Interviewer: The target is a copper(I)-binding protein from Umboniibacter, possibly a single domain of it: MRFRNWVFTAMMLISSTVQAELSVISGEVRLPPPGTSVAAAYLELRNTSSVELVLASISSSAARHTMFHRVENVDGVMKMRHAENIKLPANSTIKFSPGALHIMMMGVSDLDKDSEVDFEILFESGESIKFLLPVVAQ

The starting nanobody is: QVQLVESGGGLVQPGGRLRLSCAASGFGDDVFLMQWYRQSPGTERELVAAIYDGFPDKDYGDSVKGRFTISRDNAKTTVYLEMNSLKPEDTATYYCSAIADFKQYWGRGTQVTVSS

Folding the sequences together gives this model.
């Protein structure tokens, strides 16, 4: 009698949140030259859940605007483009790296080496994750 | 290949107006941020205004808010700075800047002198 109700309640308590099954494996903000108003950031993000996630947007209090960019080959010329609706399949990892998928931070000022920068990724589901990345020297 | 050319500077009286232009060429469609900076003798270069590709909002330096307006033409090849209610403190060399592929590019500058 009490055990079935308790097990049902325990099953409801193990209904995972997106945040519990999504982790930042690594990442960094590359310190820009003094007086420069743009910075690059890189991230490795793992989805251990059984649900595909779609990255809708990214923000940081250290930048006026933050966005995802992708390097594309357009007729033999490598071009940087807005990347929208980035899919992170169930049980997979996405790696942002130079020459591929980037985080561009625009309108930055006074980033310090050895400091941390806050980020928030909003998913199409309406859920979000918040994390810190270290600023590293180039 | 990449080029930023400012124009429209000159001598103007206090309370006057000027419009600066910055013609961008050689960038294609990879320019994500365009800015105006200024520098007076003996000072550091300071941000005046910024316009972001893909965003409607604009940024202004505190000393020029409400007096200066940044805009871009429909072809996105020319950026303007409309300067109203000019003051002697606005006297400076004005530089256009563009951000493409994580690099910051600069024009040669145009002189604005506000004097009676």
């Amino acid at each position: 009698m009490r055990f079935r109700n308790w097990v049902f309640t325990a099953m409801m308590l193990i209904s995972s949140t997106v945040q519990a099954e999504l982790s930042v494996i690594s990442g960094e903000v590359r310190l820009p030259p003094p007086g420069t108003s743009v910075a690059a950031a890189y991230l490795e993000l793992r989805n251990t859940s059984s649900v595909e996630l779609v990255l809708a947007s990214i923000s940081s209090s250290a930048a006026r605007h933050t966005m995802f960019h992708r390097v594309e080959n357009v007729d033999g010329v490598m071009k940087m483009r807005h990347a929208e609706n980035i899919k992170l399949p169930a049980n997979s990892t996405i790696k942002f790296s130079p020459g591929a998928l980037h985080i561009m931070m625009m309108g930055v000022s006074d980033l310090d080496k050895d400091s941390e920068v806050d980020f928030e990724i909003l998913f199409e589901s309406g859920e979000s994750i918040k994390f810190l990345l270290p600023v590293v020297a180039q | 290949q990449v080029q930023l050319v400012e124009s429209g500077g000159g001598l103007v009286q206090p309370g006057g107006r000027l419009r600066l232009s910055c013609a961008a060429s050689g960038f294609g469609d990879d320019v994500f941020l365009m800015q105006w900076y200024r520098q007076s003798p003996g000072t550091e270069r300071e941000l005046v205004a910024a316009i972001y590709d893909g965003f409607p909002d604009k940024d202004y330096g505190d000393s020029v808010k409400g007096r200066f307006t940044i805009s871009r033409d429909n072809a996105k090849t020319t950026v303007y700075l409309e300067m109203n209610s000019l003051k002697p403190e606005d006297t400076a060399t004005y530089y256009c800047s563009a951000i493409a592929d994580f690099k910051q590019y600069w024009g040669r500058g145009t002189q604005v002198t506000v004097s009676s």

Designer: Every structure and effect described here comes from a computed prediction of the interface, not from measurement.

Interviewer: Numbering each chain sequentially, round one changes the binder's aspartate 30 to lysine in CDR1 and aspartate 59 to glycine in CDR2. What happens?

Designer: The starting design has no reliable placement, so neither aspartate has known partners. The pair is disfavored by the calculation. The variant is just as unsettled, leaving no contacts to explain why.

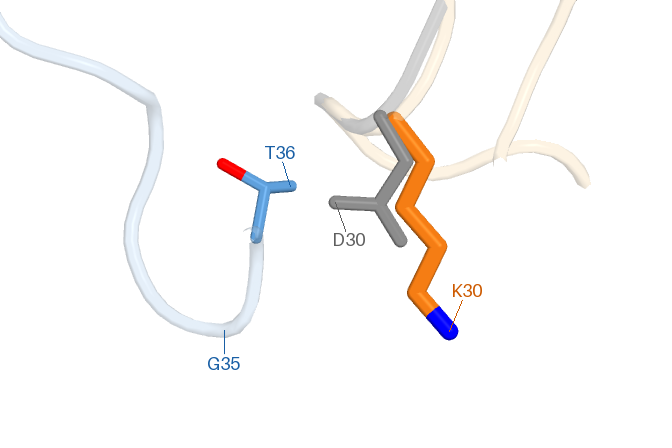
Aspartate 30 to lysine near target Gly35 and Thr36, with the old binder overlaid on the new pose; close-ups show old side chains gray, new ones orange and target residues blue. The close-ups each come from a single predicted structure, whose polar contacts are dashed; the discussion ignores those that don't recur across predictions.

Interviewer: What about aspartate 57 to serine, in CDR2?

Designer: Asp57 likewise has no assignable contacts. Serine scores below it, and the pose remains too uncertain to offer a reason.

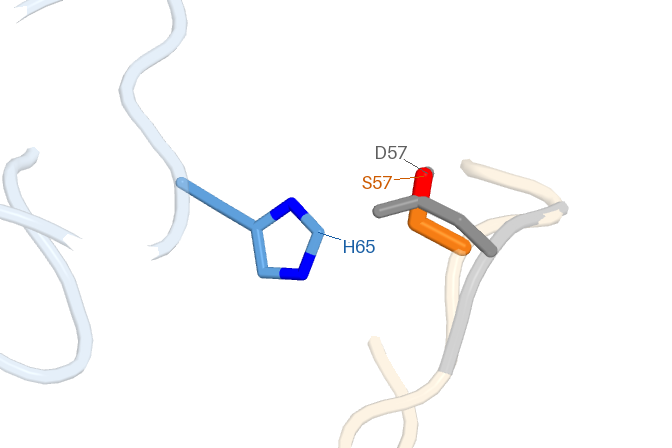
Aspartate 57 to serine near target His65, with the old binder overlaid on the new pose.

Interviewer: Round three takes aspartate 29 to phenylalanine in CDR1 and aspartate 53 to isoleucine in CDR2.

Designer: Again the old residues have no dependable partners. This pair is favored and becomes the template, the design that later rounds build on and are compared with. The binder now settles into a pose, though neither new residue consistently touches the target. Trading two charges for hydrophobic groups may help indirectly, but their contributions can't be separated.

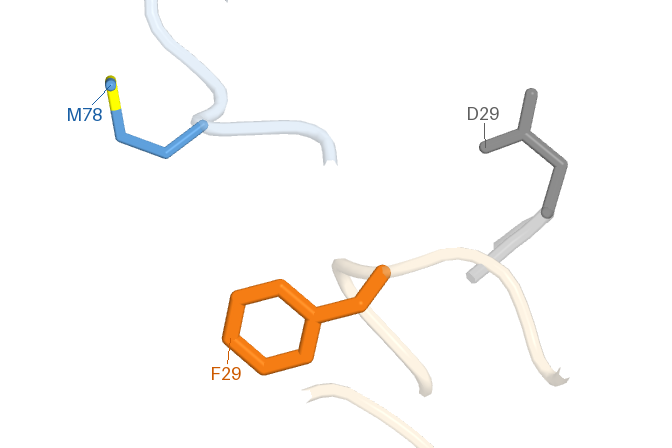
Aspartate 29 to phenylalanine near target Met78, with the old binder overlaid on the new pose.

Interviewer: And leucine 33 to serine with tyrosine 52 to methionine?

Designer: Leu33, in CDR1, grazes target Ser37 and Gly107, while Tyr52, in CDR2, rests against target Arg64, His65, Met106 and Gly107. The variant scores below the template and loses its defined pose. Removing the broad aromatic ring is a plausible cause, though the smaller residue at 33 may also matter.

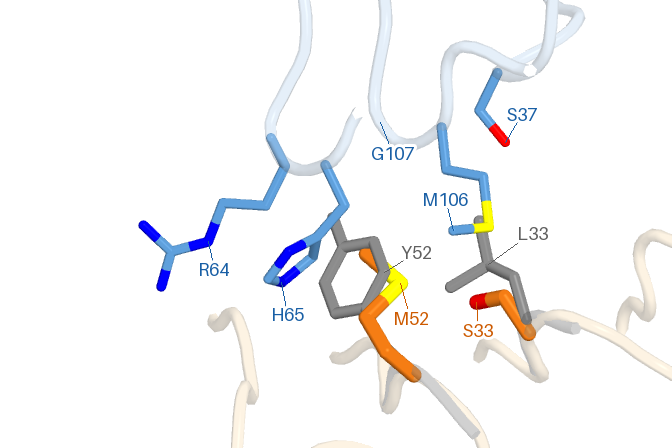
Tyrosine 52 to methionine and leucine 33 to serine, overlaid on the earlier pose by target Ser37, Arg64, His65, Met106 and Gly107.

Interviewer: How does phenylalanine 55 to valine fare?

Designer: Phe55, in CDR2, lies against target His65 and Met67. The calculation disfavors valine, and the placement becomes unreliable. Aromatic rings pair well with histidine and methionine, and valine is probably too short to cover them.

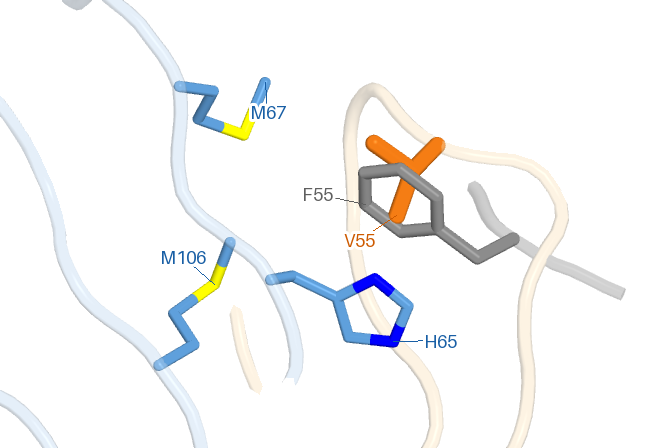
Phenylalanine 55 to valine, with target His65, Met67 and Met106.

Interviewer: Round six changes isoleucine 99 to threonine and lysine 103 to glutamine, both in CDR3.

Designer: Ile99 leans on target Val38, and Lys103 has no lasting partner. The result is about level with the template, which stays. Thr99, also beta-branched, keeps the Val38 contact and Gln103 finds none, so little seems to change.

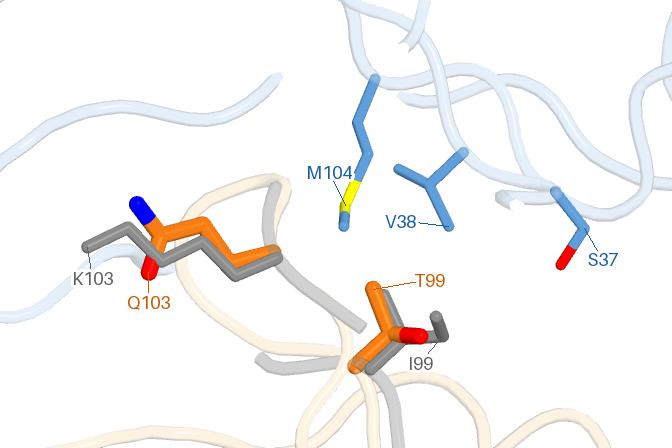
Isoleucine 99 to threonine and lysine 103 to glutamine, with target Ser37, Val38 and Met104.

Interviewer: What of tyrosine 52 to threonine with isoleucine 99 to methionine?

Designer: Tyr52 covers the target patch around His65 and Met106, and Ile99 meets target Val38. This scores far below the template, with no trustworthy pose. Both variants lacking Tyr52 lose their placement, suggesting the ring matters, but each carries a second substitution.

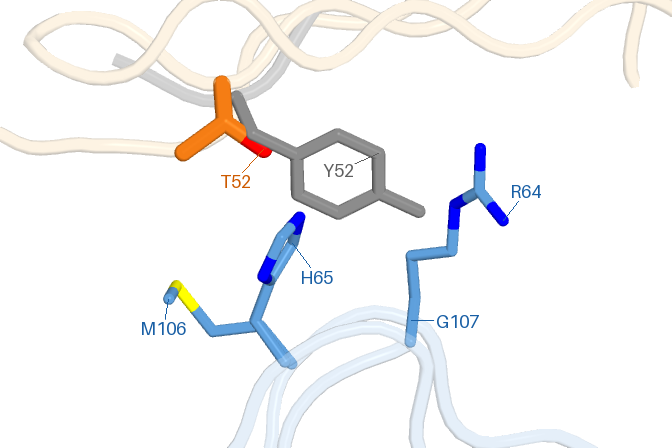
Tyrosine 52 to threonine, overlaid on the earlier pose by target Arg64, His65, Met106 and Gly107.

Interviewer: And isoleucine 99 to threonine alone?

Designer: Ile99 still sits on target Val38. The calculation is essentially indifferent, so isoleucine stays. Threonine preserves that contact, while binder Asp59 slips off target Arg64. The new hydroxyl apparently has no partner in this pose.

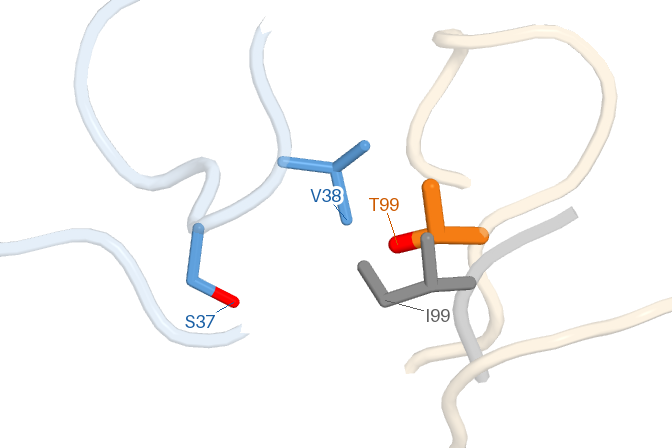
Isoleucine 99 to threonine, with target Ser37 and Val38.

Interviewer: Round nine takes phenylalanine 32 to threonine in CDR1 and glutamine 104 to proline in CDR3.

Designer: Phe32 contacts target His69, Met80 and Met104, while Gln104 brushes target Gly35, Thr36 and Ser37. The pair is favored and becomes the template. Thr32 keeps only Met104, and Pro104 meets target Pro33. Binder Gly28 gains a backbone hydrogen bond with target Met78, and binder Phe29 settles onto Met78 and Met80, although Asp59 loses its packing against target Arg64. A smaller residue at 32 may let CDR1 approach the strand, and proline may stiffen CDR3, but neither is tested alone.

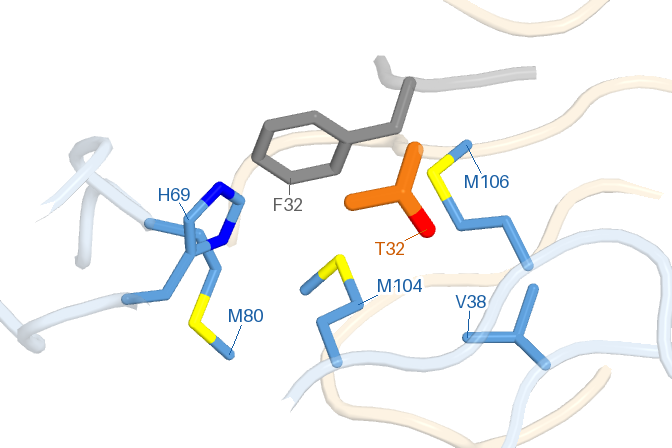
Phenylalanine 32 to threonine, with target Val38, His69, Met80, Met104 and Met106.

Interviewer: Next is phenylalanine 29 to glutamine with aspartate 59 to glutamate.

Designer: Phe29 rests on target Met78 and Met80, and Asp59 forms a salt bridge with target Arg64. The variant scores about the same and isn't kept. Gln29 only skims Met78 and Lys79, and Glu59 touches Arg64 without the bridge. Binder residues 28 and 30 lose their backbone bonds to Met78, and framework Tyr37 loses its bond to target Gly35. The contacts don't explain why these losses cost so little.

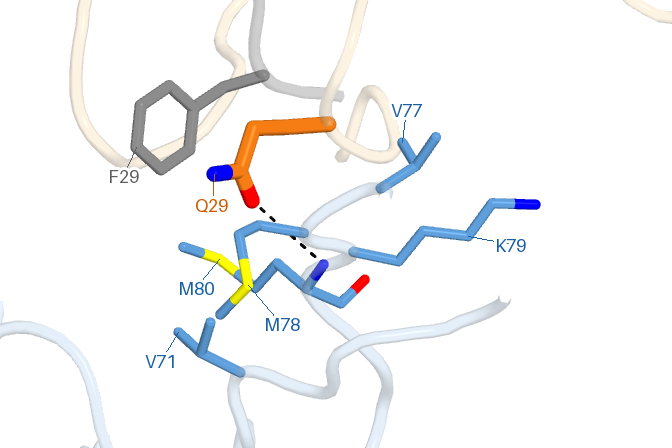
Phenylalanine 29 to glutamine, with target Val71, Val77, Met78, Lys79 and Met80.

Interviewer: What does glycine 28 to isoleucine do?

Designer: Gly28, in CDR1, bonds backbone to backbone with target Met78. Isoleucine scores roughly level, so glycine remains. The bond persists, and the added side chain seems to find nothing to touch.

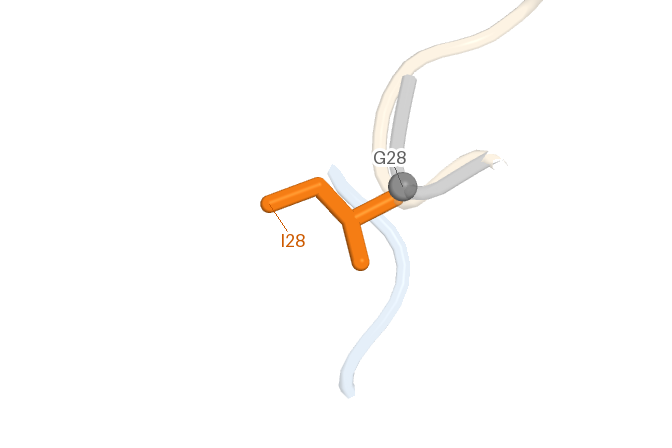
Glycine 28 to isoleucine, with no target residue close enough to draw.

Interviewer: Round twelve tries isoleucine 99 to threonine on the current template.

Designer: Ile99 now contacts target Thr36 as well as Val38. Threonine scores far above it and is carried forward. It keeps both contacts and adds a hydrogen bond to Thr36. Binder Pro104 and framework Trp106 close onto target Gly35, while binder Tyr37 gives up its bond there. The same substitution made little difference earlier, so round nine probably brought a partner within the hydroxyl's reach.

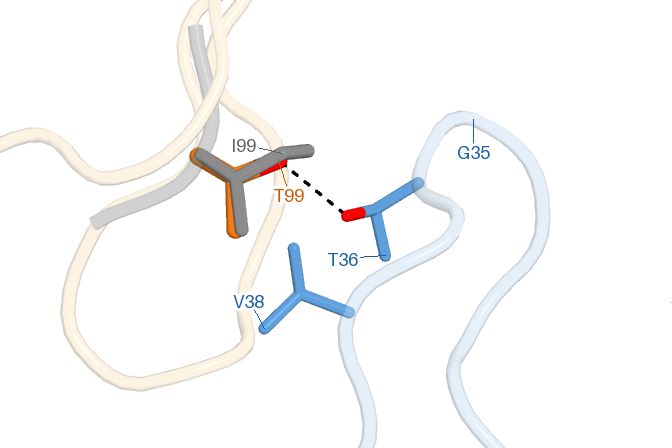
Isoleucine 99 to threonine, with target Gly35, Thr36 and Val38.

Interviewer: What about aspartate 30 to asparagine with aspartate 57 to tyrosine?

Designer: Asp30 makes a salt bridge with target Lys79 and hydrogen bonds to the backbone of Met78 and Met80. Asp57 bridges to target Arg64 and hydrogen bonds to His65. The calculation disfavors the pair. Asn30 keeps the backbone bonds, Tyr57 still lies against Arg64 and His65, and binder Asp101 reaches Met80. But both salt bridges and the His65 bond vanish, so lost charge pairing is the likely cost, at either site or both.

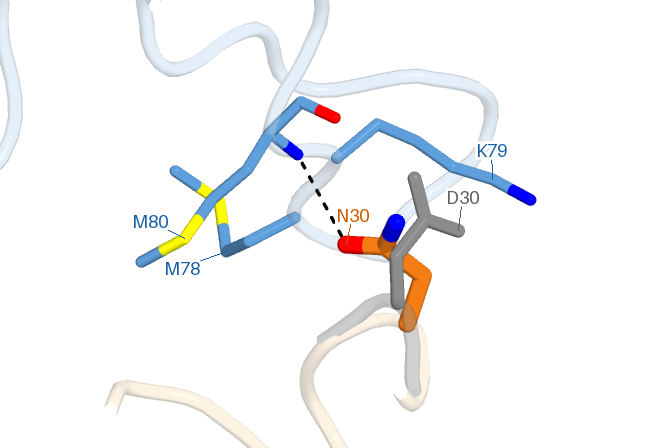
Aspartate 30 to asparagine, with target Met78, Lys79 and Met80.

Interviewer: And glycine 28 to threonine with threonine 99 to isoleucine?

Designer: Gly28 has its backbone bond to target Met78, and Thr99 bonds to target Thr36 and touches Val38. The variant falls far below the template. Thr28 keeps its bond, but Ile99 offers only packing, and binder Pro104 and Trp106 leave the target's Gly35 region. Binder Tyr37 regains its Gly35 bond and Tyr52 touches target Arg64. This largely reverses round twelve, so position 99 is the probable cause.

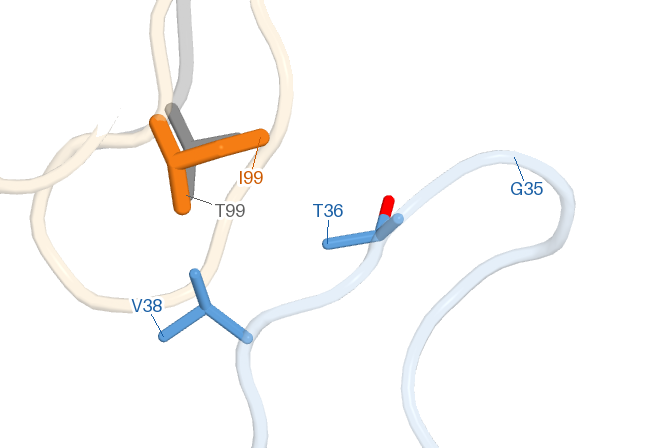
Threonine 99 to isoleucine, with target Gly35, Thr36 and Val38.

Interviewer: How about glycine 28 to proline?

Designer: Gly28 again contacts target Met78 through its backbone. The calculation shows no real preference, and the template stands. The bond survives, presumably through the carbonyl, since proline has no amide hydrogen to donate.

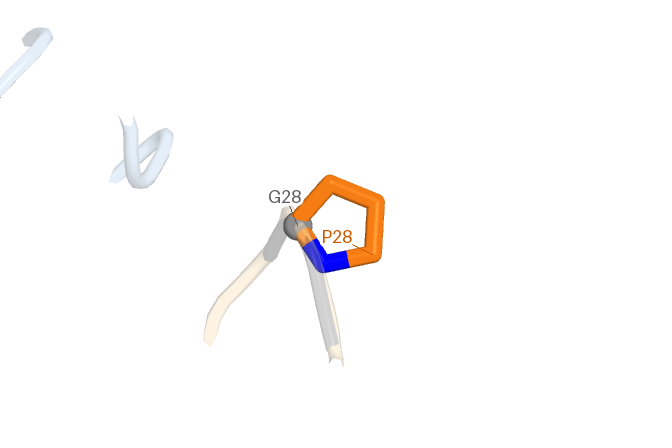
Glycine 28 to proline, with no target residue close enough to draw.

Interviewer: Which design is best overall?

Designer: The round twelve template, which scores far above the start and has a confidently predicted interface. It carries Phe29, Thr32, Ile53, Thr99 and Pro104: QVQLVESGGGLVQPGGRLRLSCAASGFGFDVTLMQWYRQSPGTERELVAAIYIGFPDKDYGDSVKGRFTISRDNAKTTVYLEMNSLKPEDTATYYCSATADFKPYWGRGTQVTVSS

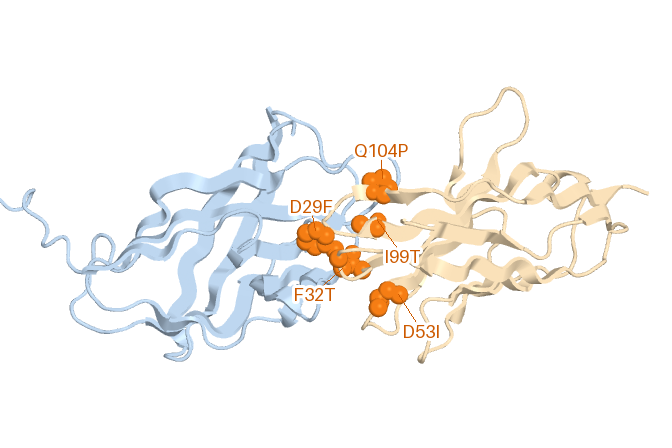
The final complex, with the target pale blue, the binder pale orange and side chains that differ from the start as orange spheres.

Interviewer: What does this target want from a binder?

Designer: The predictions favor a small hydrogen-bonding side chain at binder position 99, beside target Thr36, once the neighboring loops are arranged as they are with Thr32 and Pro104. They favor aromatics at binder positions 52 and 55, over the target's His65, Met67 and Met106 patch, and aspartates at 30 and 57, facing target Lys79 and Arg64.

CDR1 pairs with the backbone of target Met78 to Met80, with position 28 tolerating varied side chains. Binder Phe29 and the Asp59 salt bridge add contacts but appear less critical. Binder Phe102 contacts target Val38 to Ala40, Met80, His102 and Met104, though no round tests it.

On these predictions, avoid shrinking the CDR2 aromatics, neutralizing Asp30 and Asp57 together, or returning position 99 to a purely hydrophobic side chain.